# Comparing antibody variants against a HigA family antidote protein

The target is an addiction module antidote protein of the HigA family, from Bacteroidota.

Target sequence: MANVFDKEGNEFRTPIAFHPGEFLLEEVEERGLKKTDFAKSIGMLPGNLSELFKGKRNINARIAVKLEIALGISAEYWLGLQSVYDLTIAREMEQV

Starting antibody Fv, numbered sequentially along each chain: VH: EVTLKESGPALVKPTQTLTLTCTFSGFPLNDPVEKVGWIRQPPGKALEWLANIWADDIKVYNPSLKNRLTISKDTSKNQVVLTMTNMDPVDTATYYCARGIVPWFDVWGQGTMVTVSS VL: DIQMTQSPSSLSASVGDRVTITCLASEDKKIMVAWYQQKPGKAPKLLIYAASDLESGVPSRFSGSGSGTDYTLTISSLQPEDFATYYCQQSRKDRLTFGGGTKVEIK

All structures here are computer models, and all effects on binding are predicted from them rather than measured.

## Variant 1: threonine in place of light-chain Ile31

This mutation is predicted to impair binding severely relative to the starting design, which remains the baseline. Ile31, in CDR-L1, only grazes the target's Phe23, and the threonine variant cannot be placed reliably. So slight a contact does not explain so large a loss.

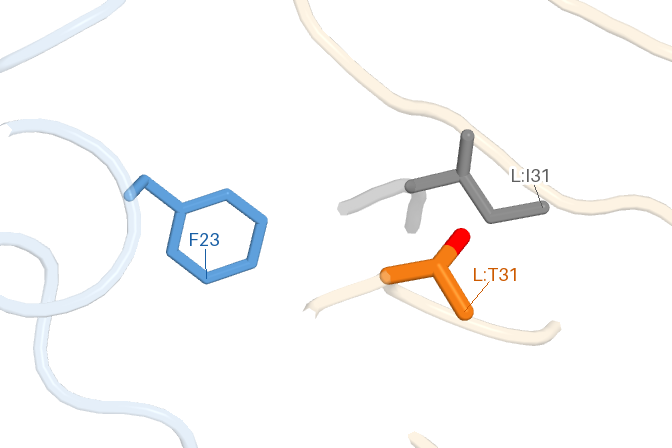
Threonine in place of light-chain Ile31 near target Phe23, with the old side chain gray, the new one orange and the target blue. Throughout, dashed lines are the polar contacts of just the one model drawn; some don't hold up in repeat predictions, and the text doesn't count them.

## Variant 2: aspartate in place of light-chain Lys93

The variant ranks lower than the baseline and is dropped. Lys93, in CDR-L3, forms a salt bridge with the target's Glu27 and rests against its Ile73. The model gives no dependable arrangement for aspartate, but a negative charge facing Glu27 would plausibly be repelled.

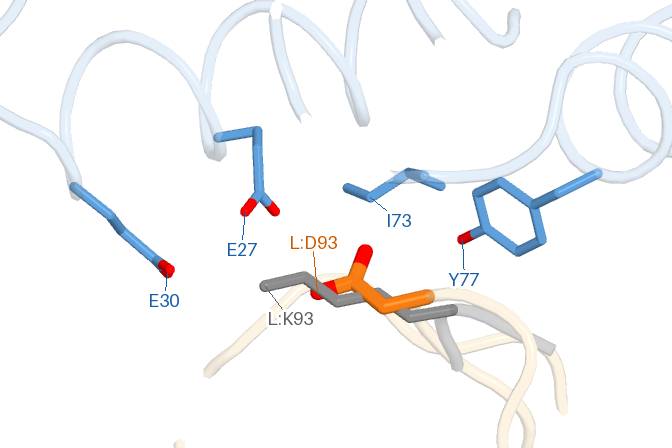
Aspartate in place of light-chain Lys93, with target Glu27, Glu30, Ile73 and Tyr77.

## Variant 3: phenylalanine in place of heavy-chain Trp54

The exchange is predicted to be harmless but brings no gain, so the baseline stands. Both aromatic side chains lie against the target's Glu76 from CDR-H2, suggesting that a single ring is enough for this contact.

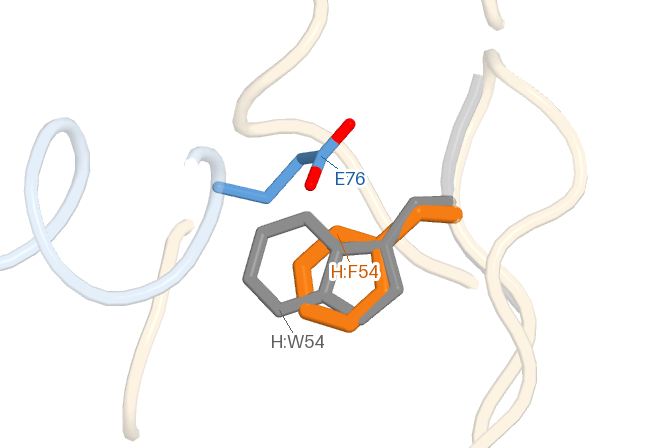
Phenylalanine in place of heavy-chain Trp54, beside target Glu76.

## Variant 4: phenylalanine in place of heavy-chain Trp54, serines in place of heavy-chain Asp56 and Ile58

Together, these CDR-H2 mutations are predicted to improve binding greatly, and all three enter the baseline. Asp56 holds a negative charge close to the target's Glu76, whereas Ser56 offers that glutamate a hydrogen bond. Ile58 leans on Glu76, while the smaller Ser58 only brushes it and the target's Ser74. Phe54 keeps the aromatic contact, and heavy-chain Val33 gains one with target Gly80.

Trading repulsion for a hydrogen bond is a likely explanation. Phenylalanine alone is neutral, which points to the serines, but their contributions cannot be separated.

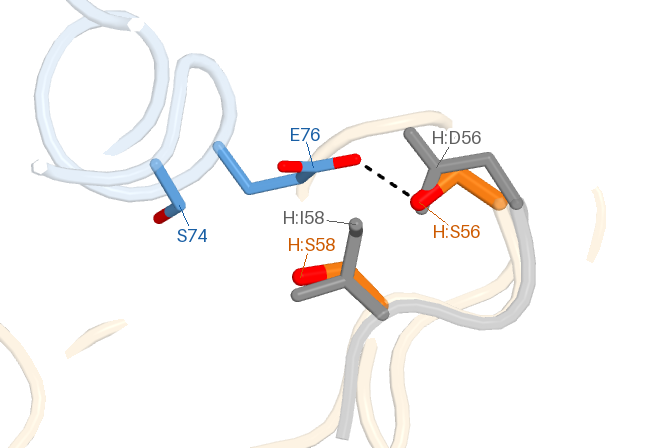
Serines in place of heavy-chain Asp56 and Ile58, with target Ser74 and Glu76.

## Variant 5: tyrosine in place of light-chain Arg92

This variant scores far below the new baseline. Arg92, in CDR-L3, forms salt bridges with Glu26 and Glu30 on an acidic target helix. Tyrosine merely skims those residues and neighboring Glu27. An uncharged ring apparently cannot replace the electrostatic attraction, and arginine stays.

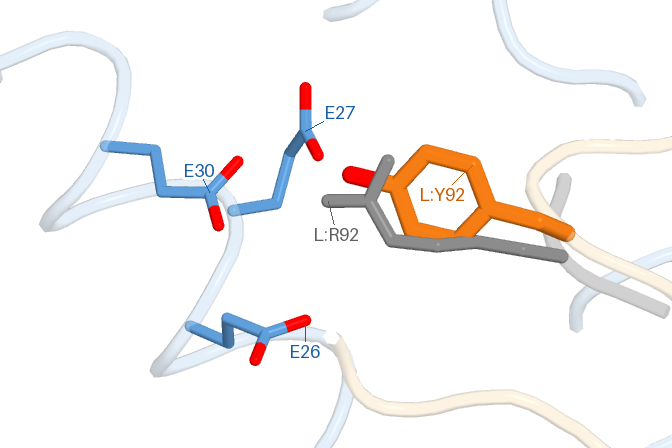
Tyrosine in place of light-chain Arg92, with target Glu26, Glu27 and Glu30.

## Variant 6: asparagine in place of light-chain Lys29, tryptophans in place of light-chain Lys30 and Met32

This CDR-L1 combination is computed to be highly unfavorable and is discarded. In the baseline, Lys29 pairs with the target's Glu30 and Lys30 with its Glu22, while Met32 nestles against its Phe23, Leu81 and Val84. The variant's placement is uncertain. Lost positive charge and added bulk could both contribute.

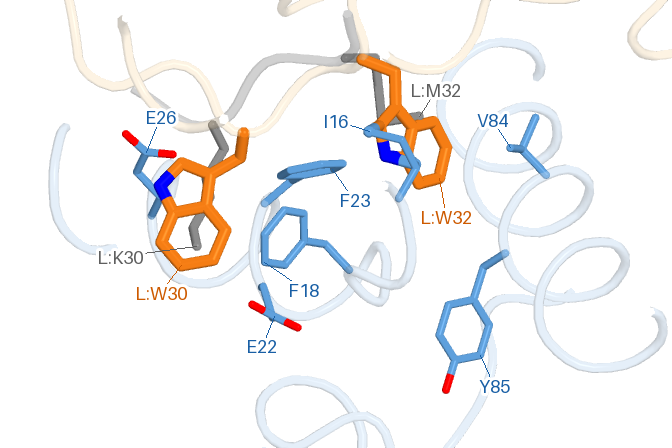
Tryptophans in place of light-chain Lys30 and Met32, with target Phe18, Glu22, Phe23, Glu26 and Val84.

## Variant 7: phenylalanine in place of heavy-chain Pro103

The mutation is predicted to be helpful and joins the baseline. Pro103, in CDR-H3, scarcely reaches the target's Val84. Phenylalanine spreads across Tyr77, Gly80, Leu81 and Val84 on that helix. Glycine has no side chain, so it probably leaves a hollow that the ring can fill.

The gain comes despite losses elsewhere, including the salt bridge from light-chain Lys30 to target Glu22 and the hydrogen bond from light-chain Asp53 to target Thr88.

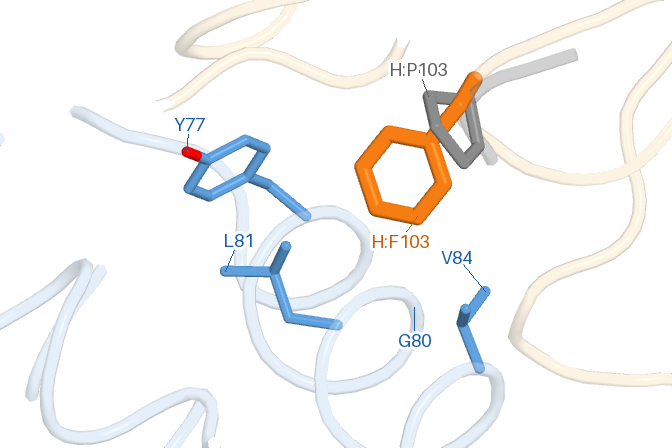
Phenylalanine in place of heavy-chain Pro103, with target Tyr77, Gly80, Leu81 and Val84.

## Variant 8: asparagine in place of light-chain Ser52

The variant ranks about level with the baseline and is not retained. Ser52, in CDR-L2, has no lasting contact with the target, and asparagine only just reaches its Ile16. A modest polar exchange at the rim seems to matter little.

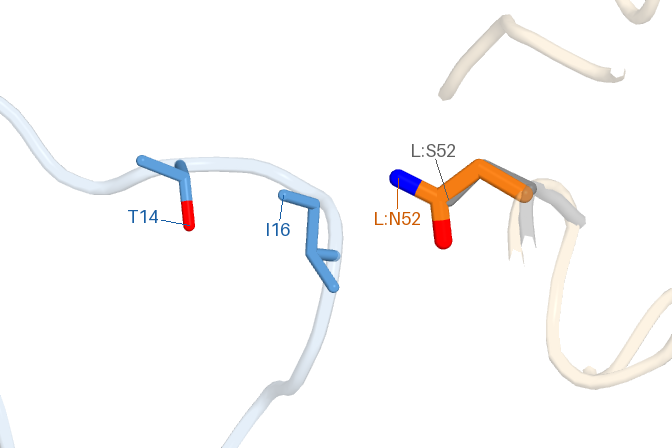
Asparagine in place of light-chain Ser52, with target Thr14 and Ile16.

## Variant 9: tyrosine in place of light-chain Ala50, asparagine in place of light-chain Lys93

The pair scores above the baseline, and both mutations carry forward. In CDR-L2, Tyr50 settles against the target's Val84, which alanine hardly reaches. Lys93 by now forms salt bridges with target Glu27 and Glu30. Asn93 gives these up, but hydrogen-bonds to Glu27, keeps the contact with Ile73 and adds a backbone hydrogen bond with Tyr77. Nearby, light-chain Tyr49 loses its hydrogen bond to target Arg91.

Either mutation could supply the gain, though position 93 evidently can do without a positive charge in this setting.

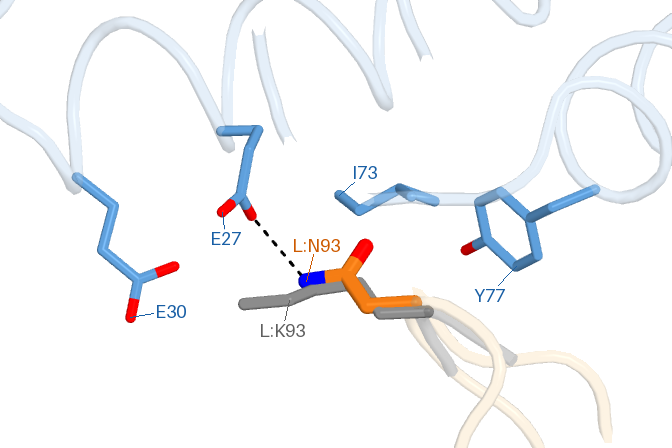
Asparagine in place of light-chain Lys93, with target Glu27, Glu30, Ile73 and Tyr77.

## Variant 10: threonine in place of heavy-chain Glu34, leucine in place of heavy-chain Phe103, tyrosine in place of light-chain Asn93

These mutations are predicted to be very harmful together, and none is kept. Neither residue at position 34 steadily touches the target. Leu103 holds on to target Leu81 and Val84 but loses Tyr77 and Gly80. Tyr93 preserves the hydrogen bond to target Glu27 but lacks the backbone bond with Tyr77. Thinner coverage of the helix is one possible cause among several.

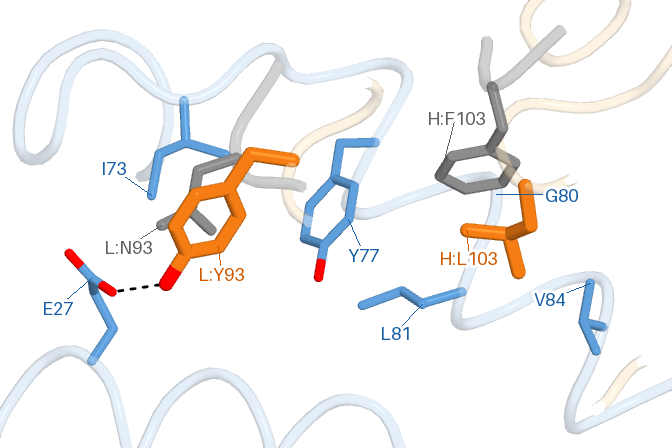
Leucine in place of heavy-chain Phe103 and tyrosine in place of light-chain Asn93, with target Glu27, Tyr77, Leu81 and Val84.

## Variant 11: leucine in place of heavy-chain Val33, tyrosine in place of heavy-chain Phe54

The pair is computed to be neutral, leaving the baseline unchanged. In CDR-H1, Leu33 keeps valine's contacts with target Leu79 and Gly80 and also reaches Glu76. Tyr54 lies against Glu76 as phenylalanine does. Both sites seem to tolerate conservative changes, although light-chain Asp94 loses some contact with target Ser74.

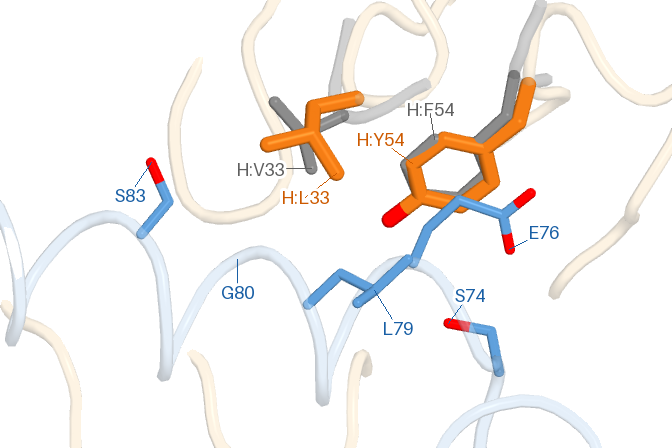
Leucine in place of heavy-chain Val33 and tyrosine in place of heavy-chain Phe54, with target Glu76, Leu79 and Gly80.

## Variant 12: leucine in place of heavy-chain Phe103

On its own, this mutation is predicted to impair binding sharply, so phenylalanine stays. Here leucine touches the target's Tyr77 and Leu81 but not Gly80 or Val84. Hydrophobic character alone appears insufficient without the broad ring to span the patch. This mutation could account for much of the loss in variant 10.

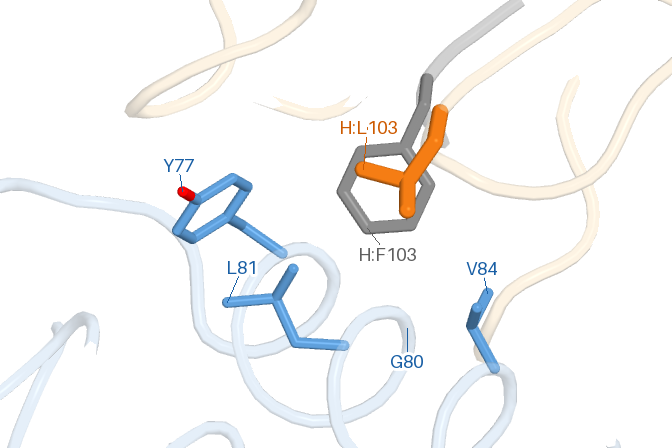
Leucine in place of heavy-chain Phe103, with target Tyr77, Gly80, Leu81 and Val84.

## Variant 13: alanine in place of light-chain Tyr50, asparagine in place of light-chain Asp94

This variant ranks much lower than the baseline and is set aside. Returning to alanine removes most of the contact with the target's Val84. In CDR-L3, Asp94 hydrogen-bonds to both the side chain and backbone of target Ser74. Asn94 keeps only the side-chain bond and rests against target Tyr77. Weaker packing, a looser hold on Ser74, or both may be responsible.

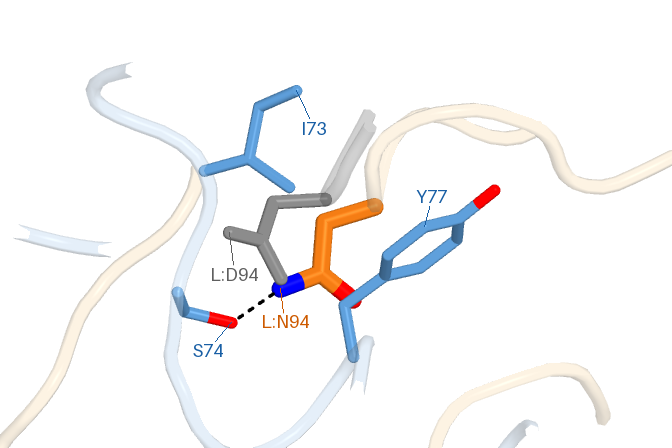
Asparagine in place of light-chain Asp94, with target Ile73, Ser74 and Tyr77.

## Variant 14: leucine in place of heavy-chain Phe54, isoleucine in place of heavy-chain Val102, leucine in place of light-chain Asn93

The combination scores far below the baseline and is rejected. Leu54 still meets the target's Glu76, but Ile102 loses valine's contacts with Glu76 and Tyr77. Leu93 exchanges asparagine's hydrogen bonds for packing against target Phe23, Glu27, Ile73 and Trp78. The antibody also shifts on the target, making the loss hard to trace to any one mutation.

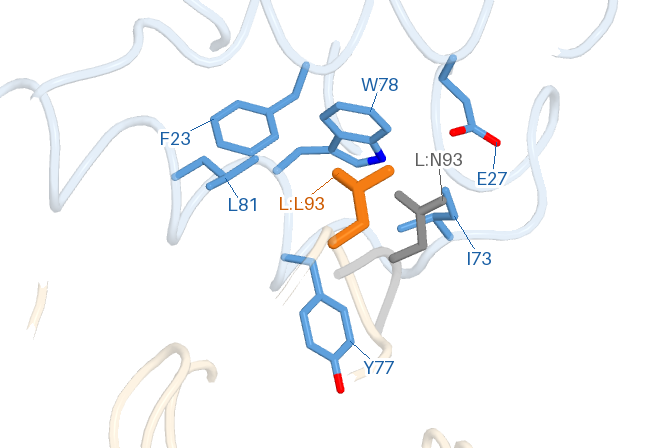
Leucine in place of light-chain Asn93, with target Phe23, Glu27, Ile73 and Trp78.

## Variant 15: leucine in place of heavy-chain Phe103, arginine in place of light-chain Lys30, alanine in place of light-chain Tyr50

This set is computed to be unfavorable, and the baseline holds. Leu103 again misses target Gly80 and Val84, and Ala50 makes only glancing contact with Val84. Arg30 keeps lysine's contacts and adds a salt bridge to target Glu22. That bridge may explain why the loss is milder than with Leu103 alone, but arginine is not tested separately.

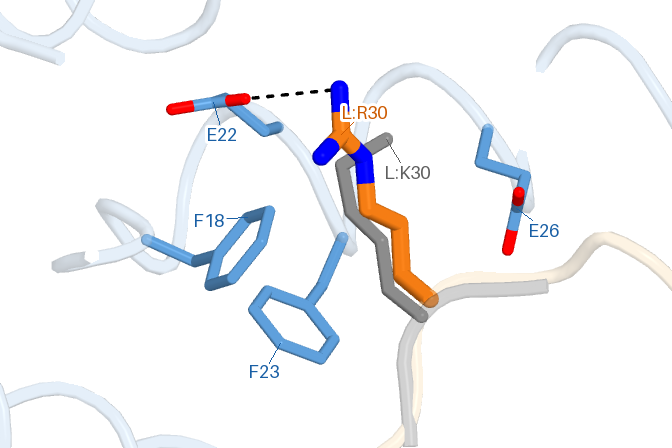
Arginine in place of light-chain Lys30, with target Phe18, Glu22, Phe23 and Glu26.

## Variant 16: tryptophans in place of light-chain Met32 and Ser52

The pair is predicted to be strongly harmful and is not adopted. Trp32 retains methionine's contacts and extends to the target's Pro15 and Ile16, while Trp52 newly reaches its Phe12, Thr14 and Pro15. The added contacts do not explain the decline. Crowding at position 32 is conceivable, since variant 6 also carries tryptophan there.

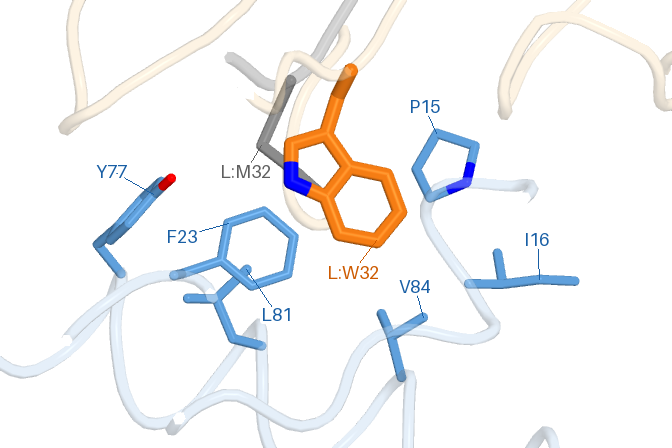
Tryptophan in place of light-chain Met32, with target Pro15, Ile16, Phe23, Leu81 and Val84.

## The final design

Variant 9 is the best overall, ranking far higher than the start with a confidently modelled interface. It carries heavy-chain Phe54, Ser56, Ser58 and Phe103, and light-chain Tyr50 and Asn93.

Final sequence: VH: EVTLKESGPALVKPTQTLTLTCTFSGFPLNDPVEKVGWIRQPPGKALEWLANIFASDSKVYNPSLKNRLTISKDTSKNQVVLTMTNMDPVDTATYYCARGIVFWFDVWGQGTMVTVSS VL: DIQMTQSPSSLSASVGDRVTITCLASEDKKIMVAWYQQKPGKAPKLLIYYASDLESGVPSRFSGSGSGTDYTLTISSLQPEDFATYYCQQSRNDRLTFGGGTKVEIK

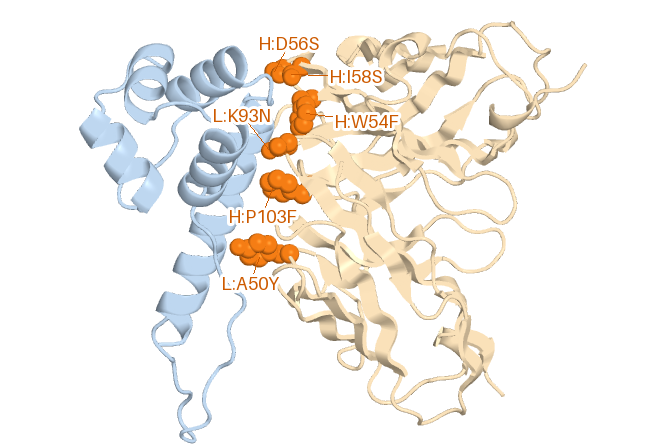
The final complex, with the target pale blue, the antibody pale orange and the side chains that differ from the start as orange spheres.

## What this target wants from a binder

The predictions favor a broad aromatic ring at heavy-chain position 103, covering the target's Tyr77, Gly80, Leu81 and Val84, and a positive side chain at light-chain position 92, facing its Glu26, Glu27 and Glu30. Single mutations support both choices, as well as keeping light-chain Ile31.

Combined mutations favor small, neutral hydrogen-bonding residues at heavy-chain positions 56 and 58, where both serines bond to target Glu76 in the final model. On the light chain, they support Lys29 and Lys30 along the acidic helix, Met32 and Tyr50 against target Val84, and Asn93 and Asp94 for hydrogen bonds to target Glu27, Tyr77 and Ser74. Heavy-chain position 54 accepts each aromatic residue tried.

The predictions argue against aspartate at light-chain position 93 and probably at heavy-chain position 56, both close to target glutamates. They also disfavor leucine at heavy-chain position 103 and, less certainly, tryptophan at light-chain position 32, where extra contact comes with no predicted gain in binding.